# Side-chain swaps in a minibinder against a BD-FAE-like protein

The target is a BD-FAE-like domain-containing protein from Pseudomonadota, and the sequence used here may represent a single domain of it.

Target sequence: MAFDDLPAQSPIYPEEAEAYARQALALSREAAGRTRCVLDLPYGSDYWQKVDVYLPEQRLEGLPVLVFAHGGAWSHGYKEWMGLMAPAIVATPAVFVSVSYRLAPDVRFPAPLDDCVAALRWVRDHISDYGGSPDRIYVGGHSAGGHLYALATLRHDLLGQAGLAPDTIKACFPVSSQLNLVFDAPEPGSGEARIYEIFLARAEDAPAASPLHQMEGNRTPFFLSHGERDFPRIIASNLLAAQTLARQPSGVVSEVYPEHGHFDTALGLADPAHPWVRKVSAWLRDGTAP

Starting sequence of the 92-residue minibinder: MSINSELTIRSAMYVLDKGIENADNSIYAMLEEVLDDAEEDLDDDDDDDDDSEETAVVKYYIKQMLELLEKLKEESPEELKKEVEELKKKVN

Backbone model:
């Protein structure tokens, strides 16, 4: 079950990603053990099409809901990596929903995105059984997961195909997320080249898979964040996305965290004092940016 | 200089530094686009909400990074890495 029965995965590049995977899982196992939760709820028939729902101890109704997708370069990870966020988020009070999705290379874009949208529909249809409000749904993710929920937020055609209104998502919180997948001649063996090799079905799908290229007319609030020493393409795409969103009706909120690398921005979310956690908790509680 | 502006500048300089280290031409183009847009936004003639000292500092660092990106088309990565390190010291 859940933490004790995870499918084995190949090693993750680079080495600090392996260390992160071990740390995230250990922290999340501990967090799940001390947090009220219902694990492995299916939103589809595939093994990966499941959510974990974390709840405040007090039984409340009408709570805000944060739906959050893990990273792992679209090829790695599990909903169980993000359980570390749950204690701080549910203390808002809020419902925290951690999402798994089908992984590359077993599937390719748009299948992981379709799964994130399907999970969102499940939340809309069922979260009231867990004290959450379907009218107070927020999304986010770390790295690849934040890419997926940023794109779902912007792709109103896909929301509509799933029976979701364009304003179903009240705000989007991508953390250290890749917001641009359009690369010019990526170096063989690079992470960028790998995106084209295993995640995108065709290279020409890159604009449609890039949140940066879907932002025209956006009205949904975004809170973008990345580490000062994050991966260079993460930083560059976030800086450009912040500028692009600043010119949209939505505007943008953005923060850079000093001395954080790519994995610090995920592990730090276990700490209720982390500025991201404080800002998101206030946003969930009040319904607006603090 | 505000915390948001300083951290944004330091993060952009980190991208430039890593781009030089890896000789990654596509990252330079993305960063140049970011910096060009930022410079243009700061030069808009109707901005009466004035923090002219902070704005001038931000414009200075944007200009310096744009000049380094232009030099990347013609100069050795080793020399430019030293220039990036000197600029990073000025921000701190």
């Amino acid at each position: 079950m859940a933490f004790d029965d995870l499918p084995a995965q190949s090693p993750i590049y680079p080495e600090e990603a392996e260390a992160y995977a071990r740390q995230a899982l250990a922290l999340s196992r501990e967090a799940a053990g001390r947090t009220r939760c219902v694990l492995d709820l299916p939103y589809g028939s595939d093994y990966w099409q499941k959510v974990d729902v974390y709840l405040p101890e007090q039984r409340l109704e009408g709570l805000p809901v944060l739906v959050f997708a893990h990273g792992g370069a679209w090829s790695h990870g599990y909903k169980e990596w993000m359980g570390l966020m749950a204690p701080a988020i549910v203390a808002t009070p809020a419902v925290f929903v951690s999402v798994s999705y089908r992984l590359a290379p077993d599937v390719r874009f748009p299948a992981p995105l379709d799964d994130c949208v399907a999970a969102l529909r499940w939340v809309r249809d069922h979260i009231s059984d867990y004290g959450g409000s379907p009218d107070r749904i927020y999304v986010g993710g770390h790295s690849a997961g934040g890419h997926l929920y940023a794109l779902a937020t912007l792709r109103h055609d896909l929301l509509g195909q799933a029976g979701l209104a364009p304003d179903t998502i009240k705000a989007c919180f991508p953390v250290s997320s890749q917001l641009n997948l359009v690369f010019d001649a990526p170096e063989p063996g690079s992470g960028e080249a790998r995106i084209y090799e295993i995640f995108l079905a065709r290279a020409e799908d890159a604009p449609a898979a890039s949140p940066l290229h879907q932002m025209e007319g956006n009205r949904t609030p975004f809170f973008l964040s990345h580490g000062e020493r994050d991966f260079p393409r993460i930083i560059a795409s976030n800086l450009l996305a912040a500028q692009t969103l600043a010119r949209q009706p939505s505007g943008v909120v953005s923060e850079v965290y000093p001395e954080h690398g790519h994995f610090d921005t995920a592990l730090g979310l276990a700490d209720p004092a982390h500025p991201w956690v404080r800002k998101v908790s206030a946003w969930l509680r009040d319904g607006t940016a603090p | 200089m505000s915390i948001n502006s300083e951290l944004t500048i330091r993060s952009a300089m980190y991208v430039l530094d890593k781009g030089i280290e890896n000789a990654d031409n596509s990252i330079y183009a993305m960063l140049e686009e970011v910096l060009d847009d930022a410079e243009e936004d700061l030069d808009d003639d109707d901005d009466d909400d004035d923090d002219s000292e902070e704005t001038a500092v931000v414009k200075y660092y944007i200009k310096q990074m744009l000049e380094l990106l232009e030099k990347l088309k013609e100069e050795s990565p080793e020399e430019l890495k030293k220039e990036v390190e000197e600029l990073k010291k000025k921000v701190n």

The site centers on a target helix that carries Pro232, Ile235, Ala236, Leu239, Leu240 and Gln243, with the charged Arg233 and Arg247 toward its ends. Beside it lie strand residues His226 and Val256 and loop residues including Phe183, Glu187, Glu228, Arg229 and Pro258. The binder meets this surface with helix 1, helix 2 and the loop between them.

All structures here are models, and every effect on binding is a computed judgment of the modelled interface, not a measurement. Each mutant is compared with the parent sequence, meaning the best design up to that point. Swaps always refer to binder positions.

## Helix 2 opposite the target's Arg247

D37A has a positive predicted effect. The binder's Asp37 forms a salt bridge with the target's Arg247, whereas alanine only grazes the target's Gln243. Elsewhere, the binder's Ser11 trades its hydrogen bond to His226 for packing on Leu239, its Leu7 leaves Pro258, and its Asp24 loses a salt bridge with Arg233.

These mostly lost contacts do not readily explain the gain. Alanine favors helices and has no charge to strip of water, so it may simply sit more easily here. D37A is carried forward into the parent sequence.

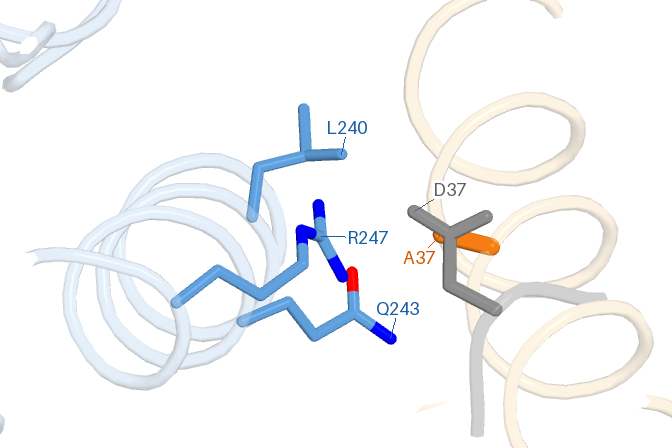
D37A beside the target's Leu240, Gln243 and Arg247, with the old side chain in gray, the new one in orange and target residues in blue. These views use one predicted model apiece and draw its polar contacts as dashes; only those that persist from model to model count as bonds in the text.

## Helix 1 and the connecting loop

For V15F, the predicted effect is negative. Valine in helix 1 rests on the target's Pro232 and Ile235, and phenylalanine keeps both while also reaching Ala236. Around it, the binder's Leu7, Thr8 and Arg10 gain packing, but Ser11 comes off Leu239, Tyr14 off Ile235 and Ile27 off Arg233. The ring may be too bulky for this spot, disturbing its neighbors as it makes room. The parent keeps Val15.

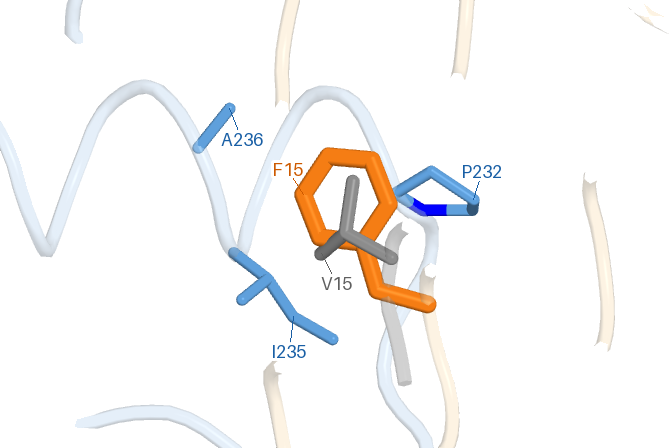
V15F with the target's Pro232, Ile235 and Ala236.

S11A is predicted to be neutral. Serine and alanine both pack against the target's Leu239, and since the serine in this parent has no hydrogen bond to the target, removing its hydroxyl probably costs little. Ser11 is retained.

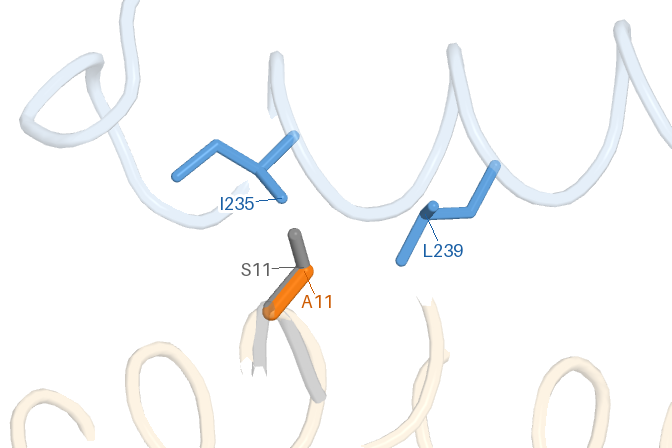
S11A with the target's Ile235 and Leu239.

D24E has a strongly negative predicted effect. In the binder's loop, Asp24 lies near the target's Glu192, a charge of the same sign. With glutamate, the complex cannot be modelled with confidence, so no new contacts can be read from it. A longer acid might worsen the repulsion or unsettle the loop, but both ideas are conjecture. The swap is dropped.

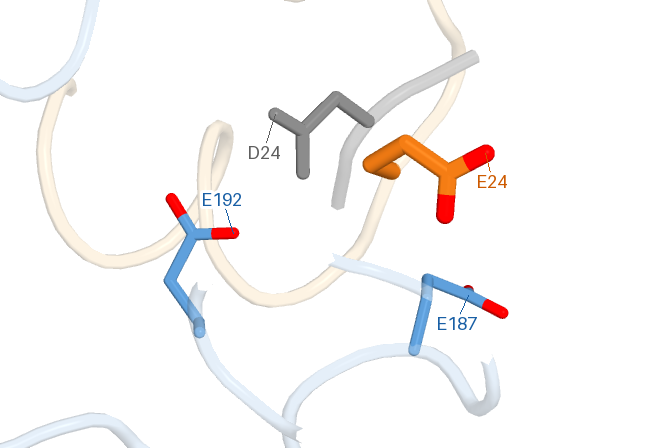
D24E, overlaid on the parent's pose, with the target's Glu187 and Glu192.

With A12K, the predicted effect is also strongly negative. Ala12 of helix 1 makes only glancing contact with the target's Leu239, and the lysine mutant has no reliable placement on the target. So light a contact does not explain the loss. A long, charged side chain may fit poorly near this nonpolar surface or within the binder itself. Alanine stays.

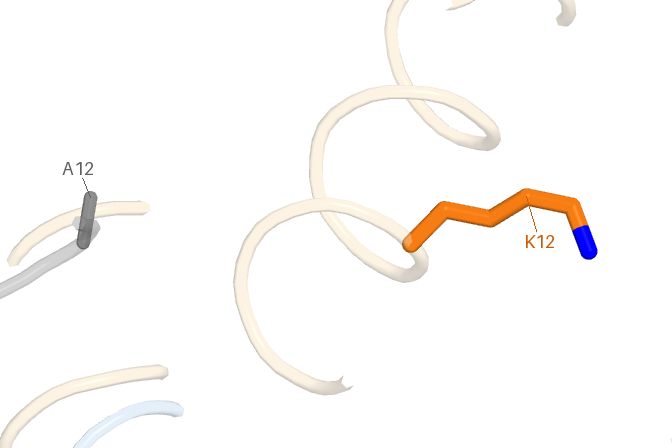
A12K, overlaid on the parent's pose, with no target residue near enough to be drawn.

## The target-facing side of helix 2

V34I leaves predicted binding essentially unchanged. Valine packs on the target's Leu239 and Leu240 and makes a backbone hydrogen bond to Gln243. Isoleucine preserves all of this and extends to Ala236, while the binder's Ile27 slips off Pro232. Either branched, nonpolar side chain seems to suit this leucine patch, and the parent keeps valine.

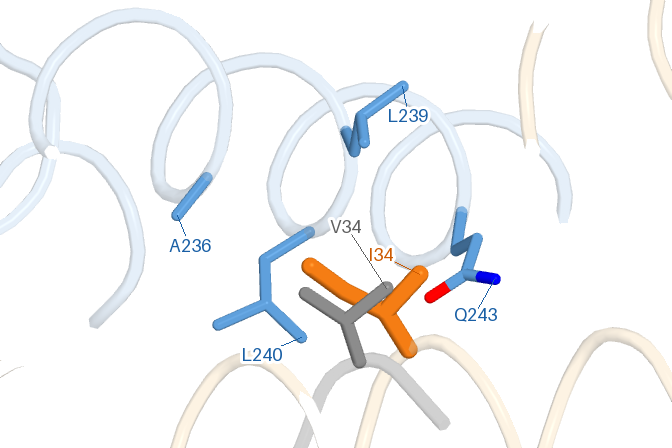
V34I with the target's Ala236, Leu239, Leu240 and Gln243.

The predicted effect of M30N is negative. Methionine spreads across the target's Phe183, Ala236, Ser237 and Leu240, but asparagine retains only Leu240. The shorter side chain probably lacks the reach to cover this surface, and its amide finds no hydrogen bond on the target in compensation. It is not adopted.

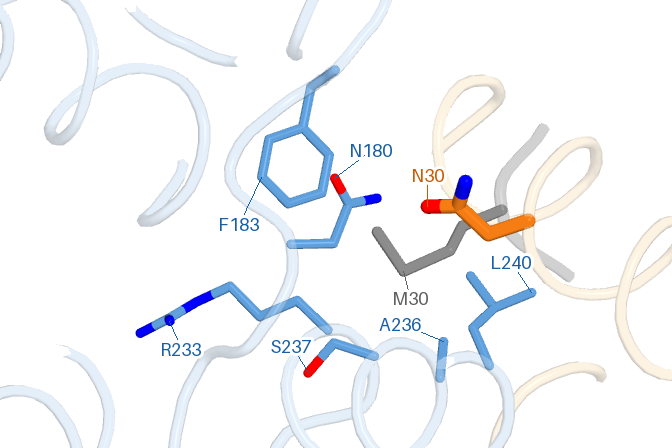
M30N with target residues including Phe183, Ala236, Ser237 and Leu240.

M30E, at the same position, has a neutral predicted effect. Glutamate gives up methionine's contacts with Phe183 and Ser237, but it still packs on Ala236 and Leu240 and forms a hydrogen bond to the target's Asn180. The binder's Ser26 also gains a hydrogen bond to Glu192. Set beside asparagine, this suggests that a polar group is acceptable when the side chain is long enough to pack and find a partner. Met30 remains.

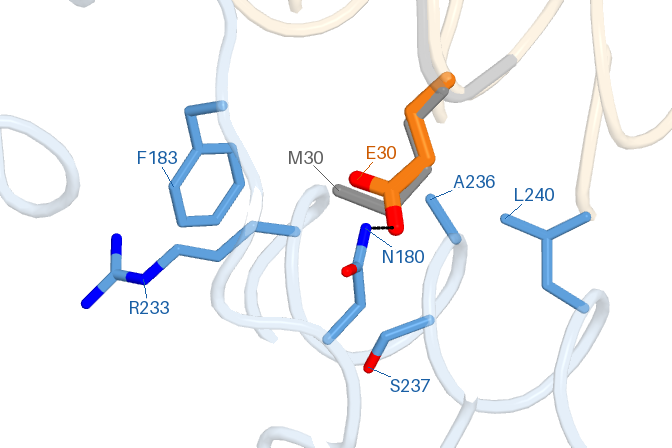
M30E with target residues including Asn180, Phe183, Ala236 and Leu240.

I27V makes no appreciable difference to predicted binding. Valine lies against the target's Pro232 and Arg233 just as isoleucine does, so the extra carbon appears dispensable. Nearby, the binder's Ser26 forms a hydrogen bond to Glu192 and its Met30 touches Asn180, with no net benefit. The parent keeps Ile27.

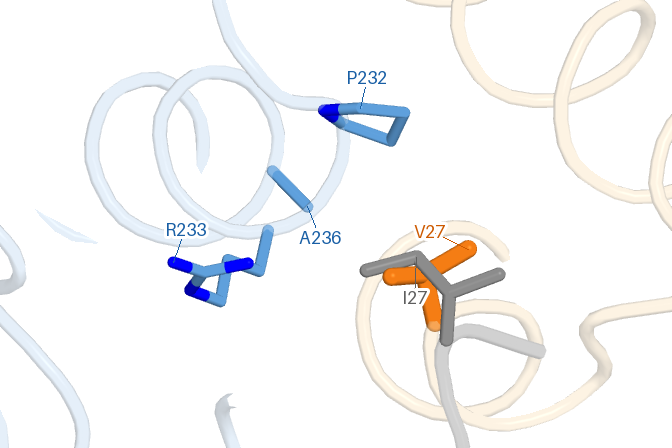
I27V with the target's Pro232, Arg233 and Ala236.

For D41E, the prediction is neutral as well. The binder's Asp41 forms a salt bridge with the target's Arg247, while glutamate makes no persistent contact with the target. Meanwhile the binder's Met30 gains Asn180 and its Ile27 loses Pro232. The ion pair seems to contribute little, as is common where water competes for the charges. Asp41 is left in place.

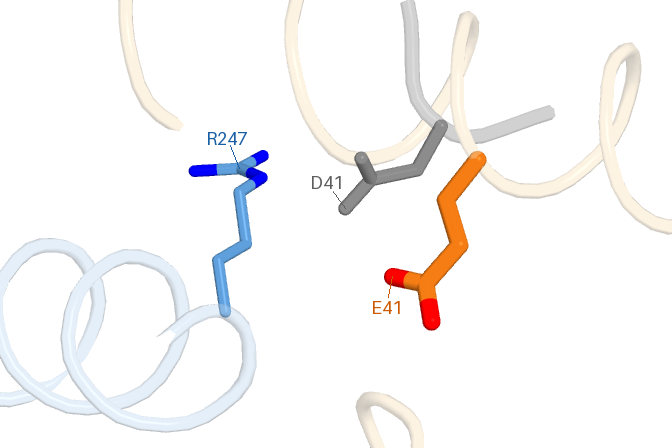
D41E with the target's Arg247.

A38Y gives a positive predicted effect. Alanine merely brushes the target's Gln243, whereas tyrosine packs on both Leu239 and Gln243 and forms a hydrogen bond to the backbone of Leu239. The ring probably fills space that alanine leaves open, with its hydroxyl fixing it against the target helix.

The binder also shifts on the target. Its Val34 reaches Ala236, its Ala37 gains a backbone hydrogen bond to Gln243, and its Asp24 comes near the like-charged Glu187. In exchange, Ser11 loses Leu239, Ile27 loses Arg233 and Met30 loses Leu240. The gain may therefore reflect the new seating as well as the tyrosine's own contacts. The parent sequence becomes D37A/A38Y.

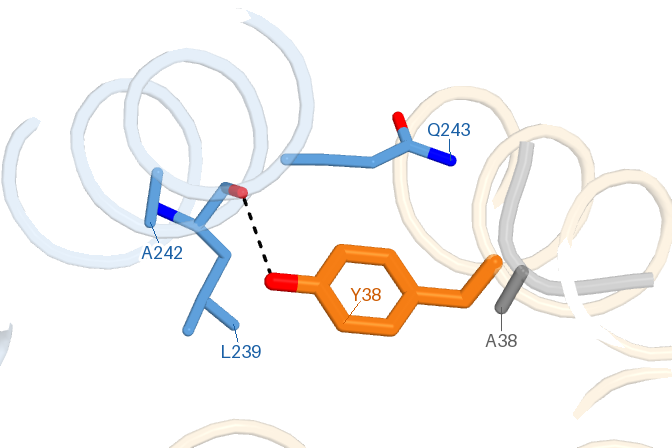
A38Y with the target's Leu239, Ala242 and Gln243.

M30Q is neutral in its predicted effect. In the shifted pose, methionine packs on the target's Phe183, Glu192, Arg233 and Ala236. Glutamine holds on to Phe183 and Arg233, loses Ala236 and meets Glu192 with a hydrogen bond. Like glutamate, it appears long enough to exchange some packing for a polar contact at little cost. Methionine is kept.

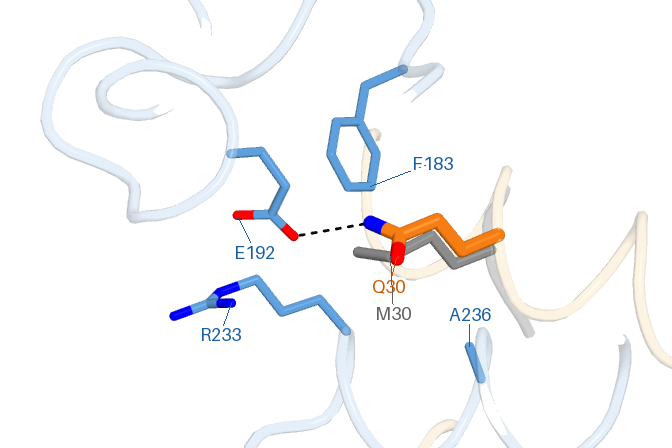
M30Q with the target's Phe183, Glu192, Arg233 and Ala236.

## Around the rim of the site

L7V produces no clear change in predicted binding. Leucine, early in helix 1, covers the target's Val256 and Pro258, while the shorter valine reaches only Val256. The binder's Ser11 regains packing on Leu239. Either the proline contact matters little or this adjustment offsets its loss. Leu7 stays.

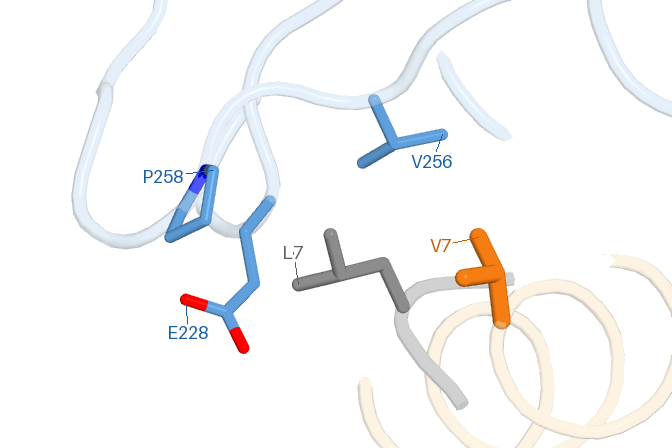
L7V with the target's Glu228, Val256 and Pro258.

D24E, now made in the D37A/A38Y parent, has a strongly negative predicted effect. The loop aspartate sits near the target's Glu187, and glutamate makes only marginal contact with that residue, so the contacts do not account for the size of the loss. Because the swap fares badly in both parents, the cause may lie in the loop itself, where aspartate's short side chain can often stabilize a turn or the start of a helix. Asp24 is retained.

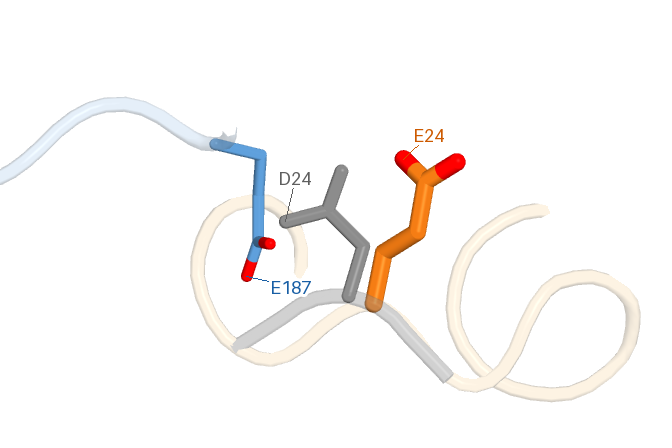
D24E with the target's Glu187.

E33R is predicted to have a neutral effect. Glutamate and arginine in helix 2 both pack on the target's Leu240, although the binder's Ala37 loses its backbone hydrogen bond to Gln243 in the mutant. Tolerance of a charge reversal suggests that the contact uses the nonpolar stem the side chains share. The parent keeps Glu33.

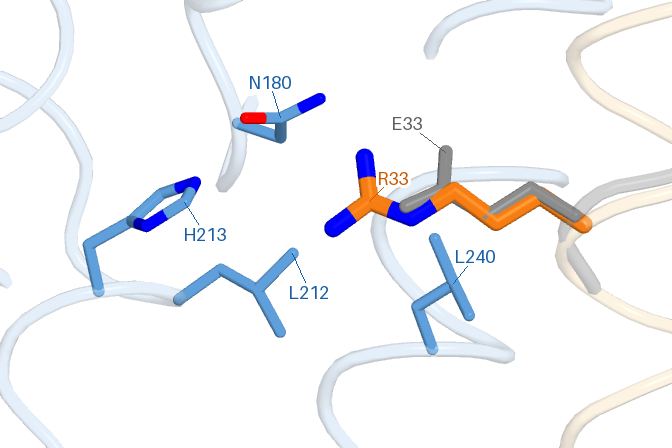
E33R with the target's Asn180, Leu212, His213 and Leu240.

## What the target asks of a binder

The best design overall is D37A/A38Y. Its predicted effect relative to the start is strongly positive, and its interface is modelled with confidence.

Final sequence: MSINSELTIRSAMYVLDKGIENADNSIYAMLEEVLDAYEEDLDDDDDDDDDSEETAVVKYYIKQMLELLEKLKEESPEELKKEVEELKKKVN

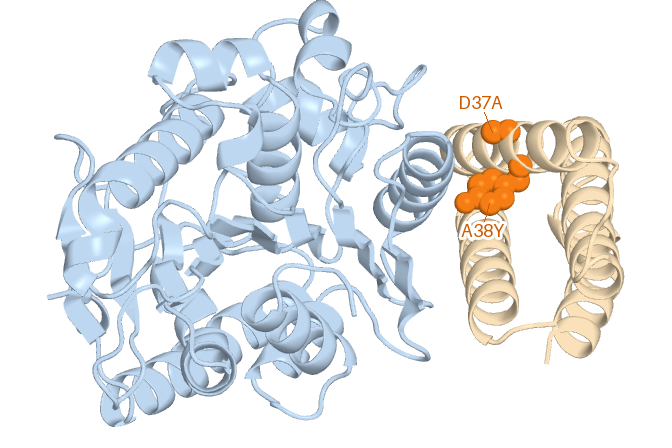
The final complex, with the target in pale blue, the binder in pale orange and the side chains changed by D37A/A38Y as orange spheres.

The predictions favor a binder that covers the target helix from Pro232 to Gln243 with well-fitted, largely nonpolar side chains. On binder helix 2, this means tyrosine at 38 against Leu239 and Gln243, alanine rather than aspartate at 37, and valine or isoleucine at 34 and 27. Position 30, facing Phe183 and Ala236, appears to need reach: methionine, glutamate and glutamine all serve, while asparagine scores less well.

On helix 1, the predictions favor valine over phenylalanine at 15, against Pro232 and Ile235, and accept leucine or valine at 7, against Val256. In the final model, Ser11 forms a hydrogen bond to the target's His226, though alanine was tolerated there in an earlier parent. The binder's Arg10 pairs with Glu228, Tyr14 packs and hydrogen bonds at Arg229, and Lys18 rests on Pro232, but these positions are not varied and their importance is unknown.

Salt bridges to the target's Arg247 appear individually dispensable, and binder position 33 accepts either charge. The swaps the predictions most strongly disfavor are lysine for Ala12 and glutamate for Asp24, both at positions that make little direct contact with the target.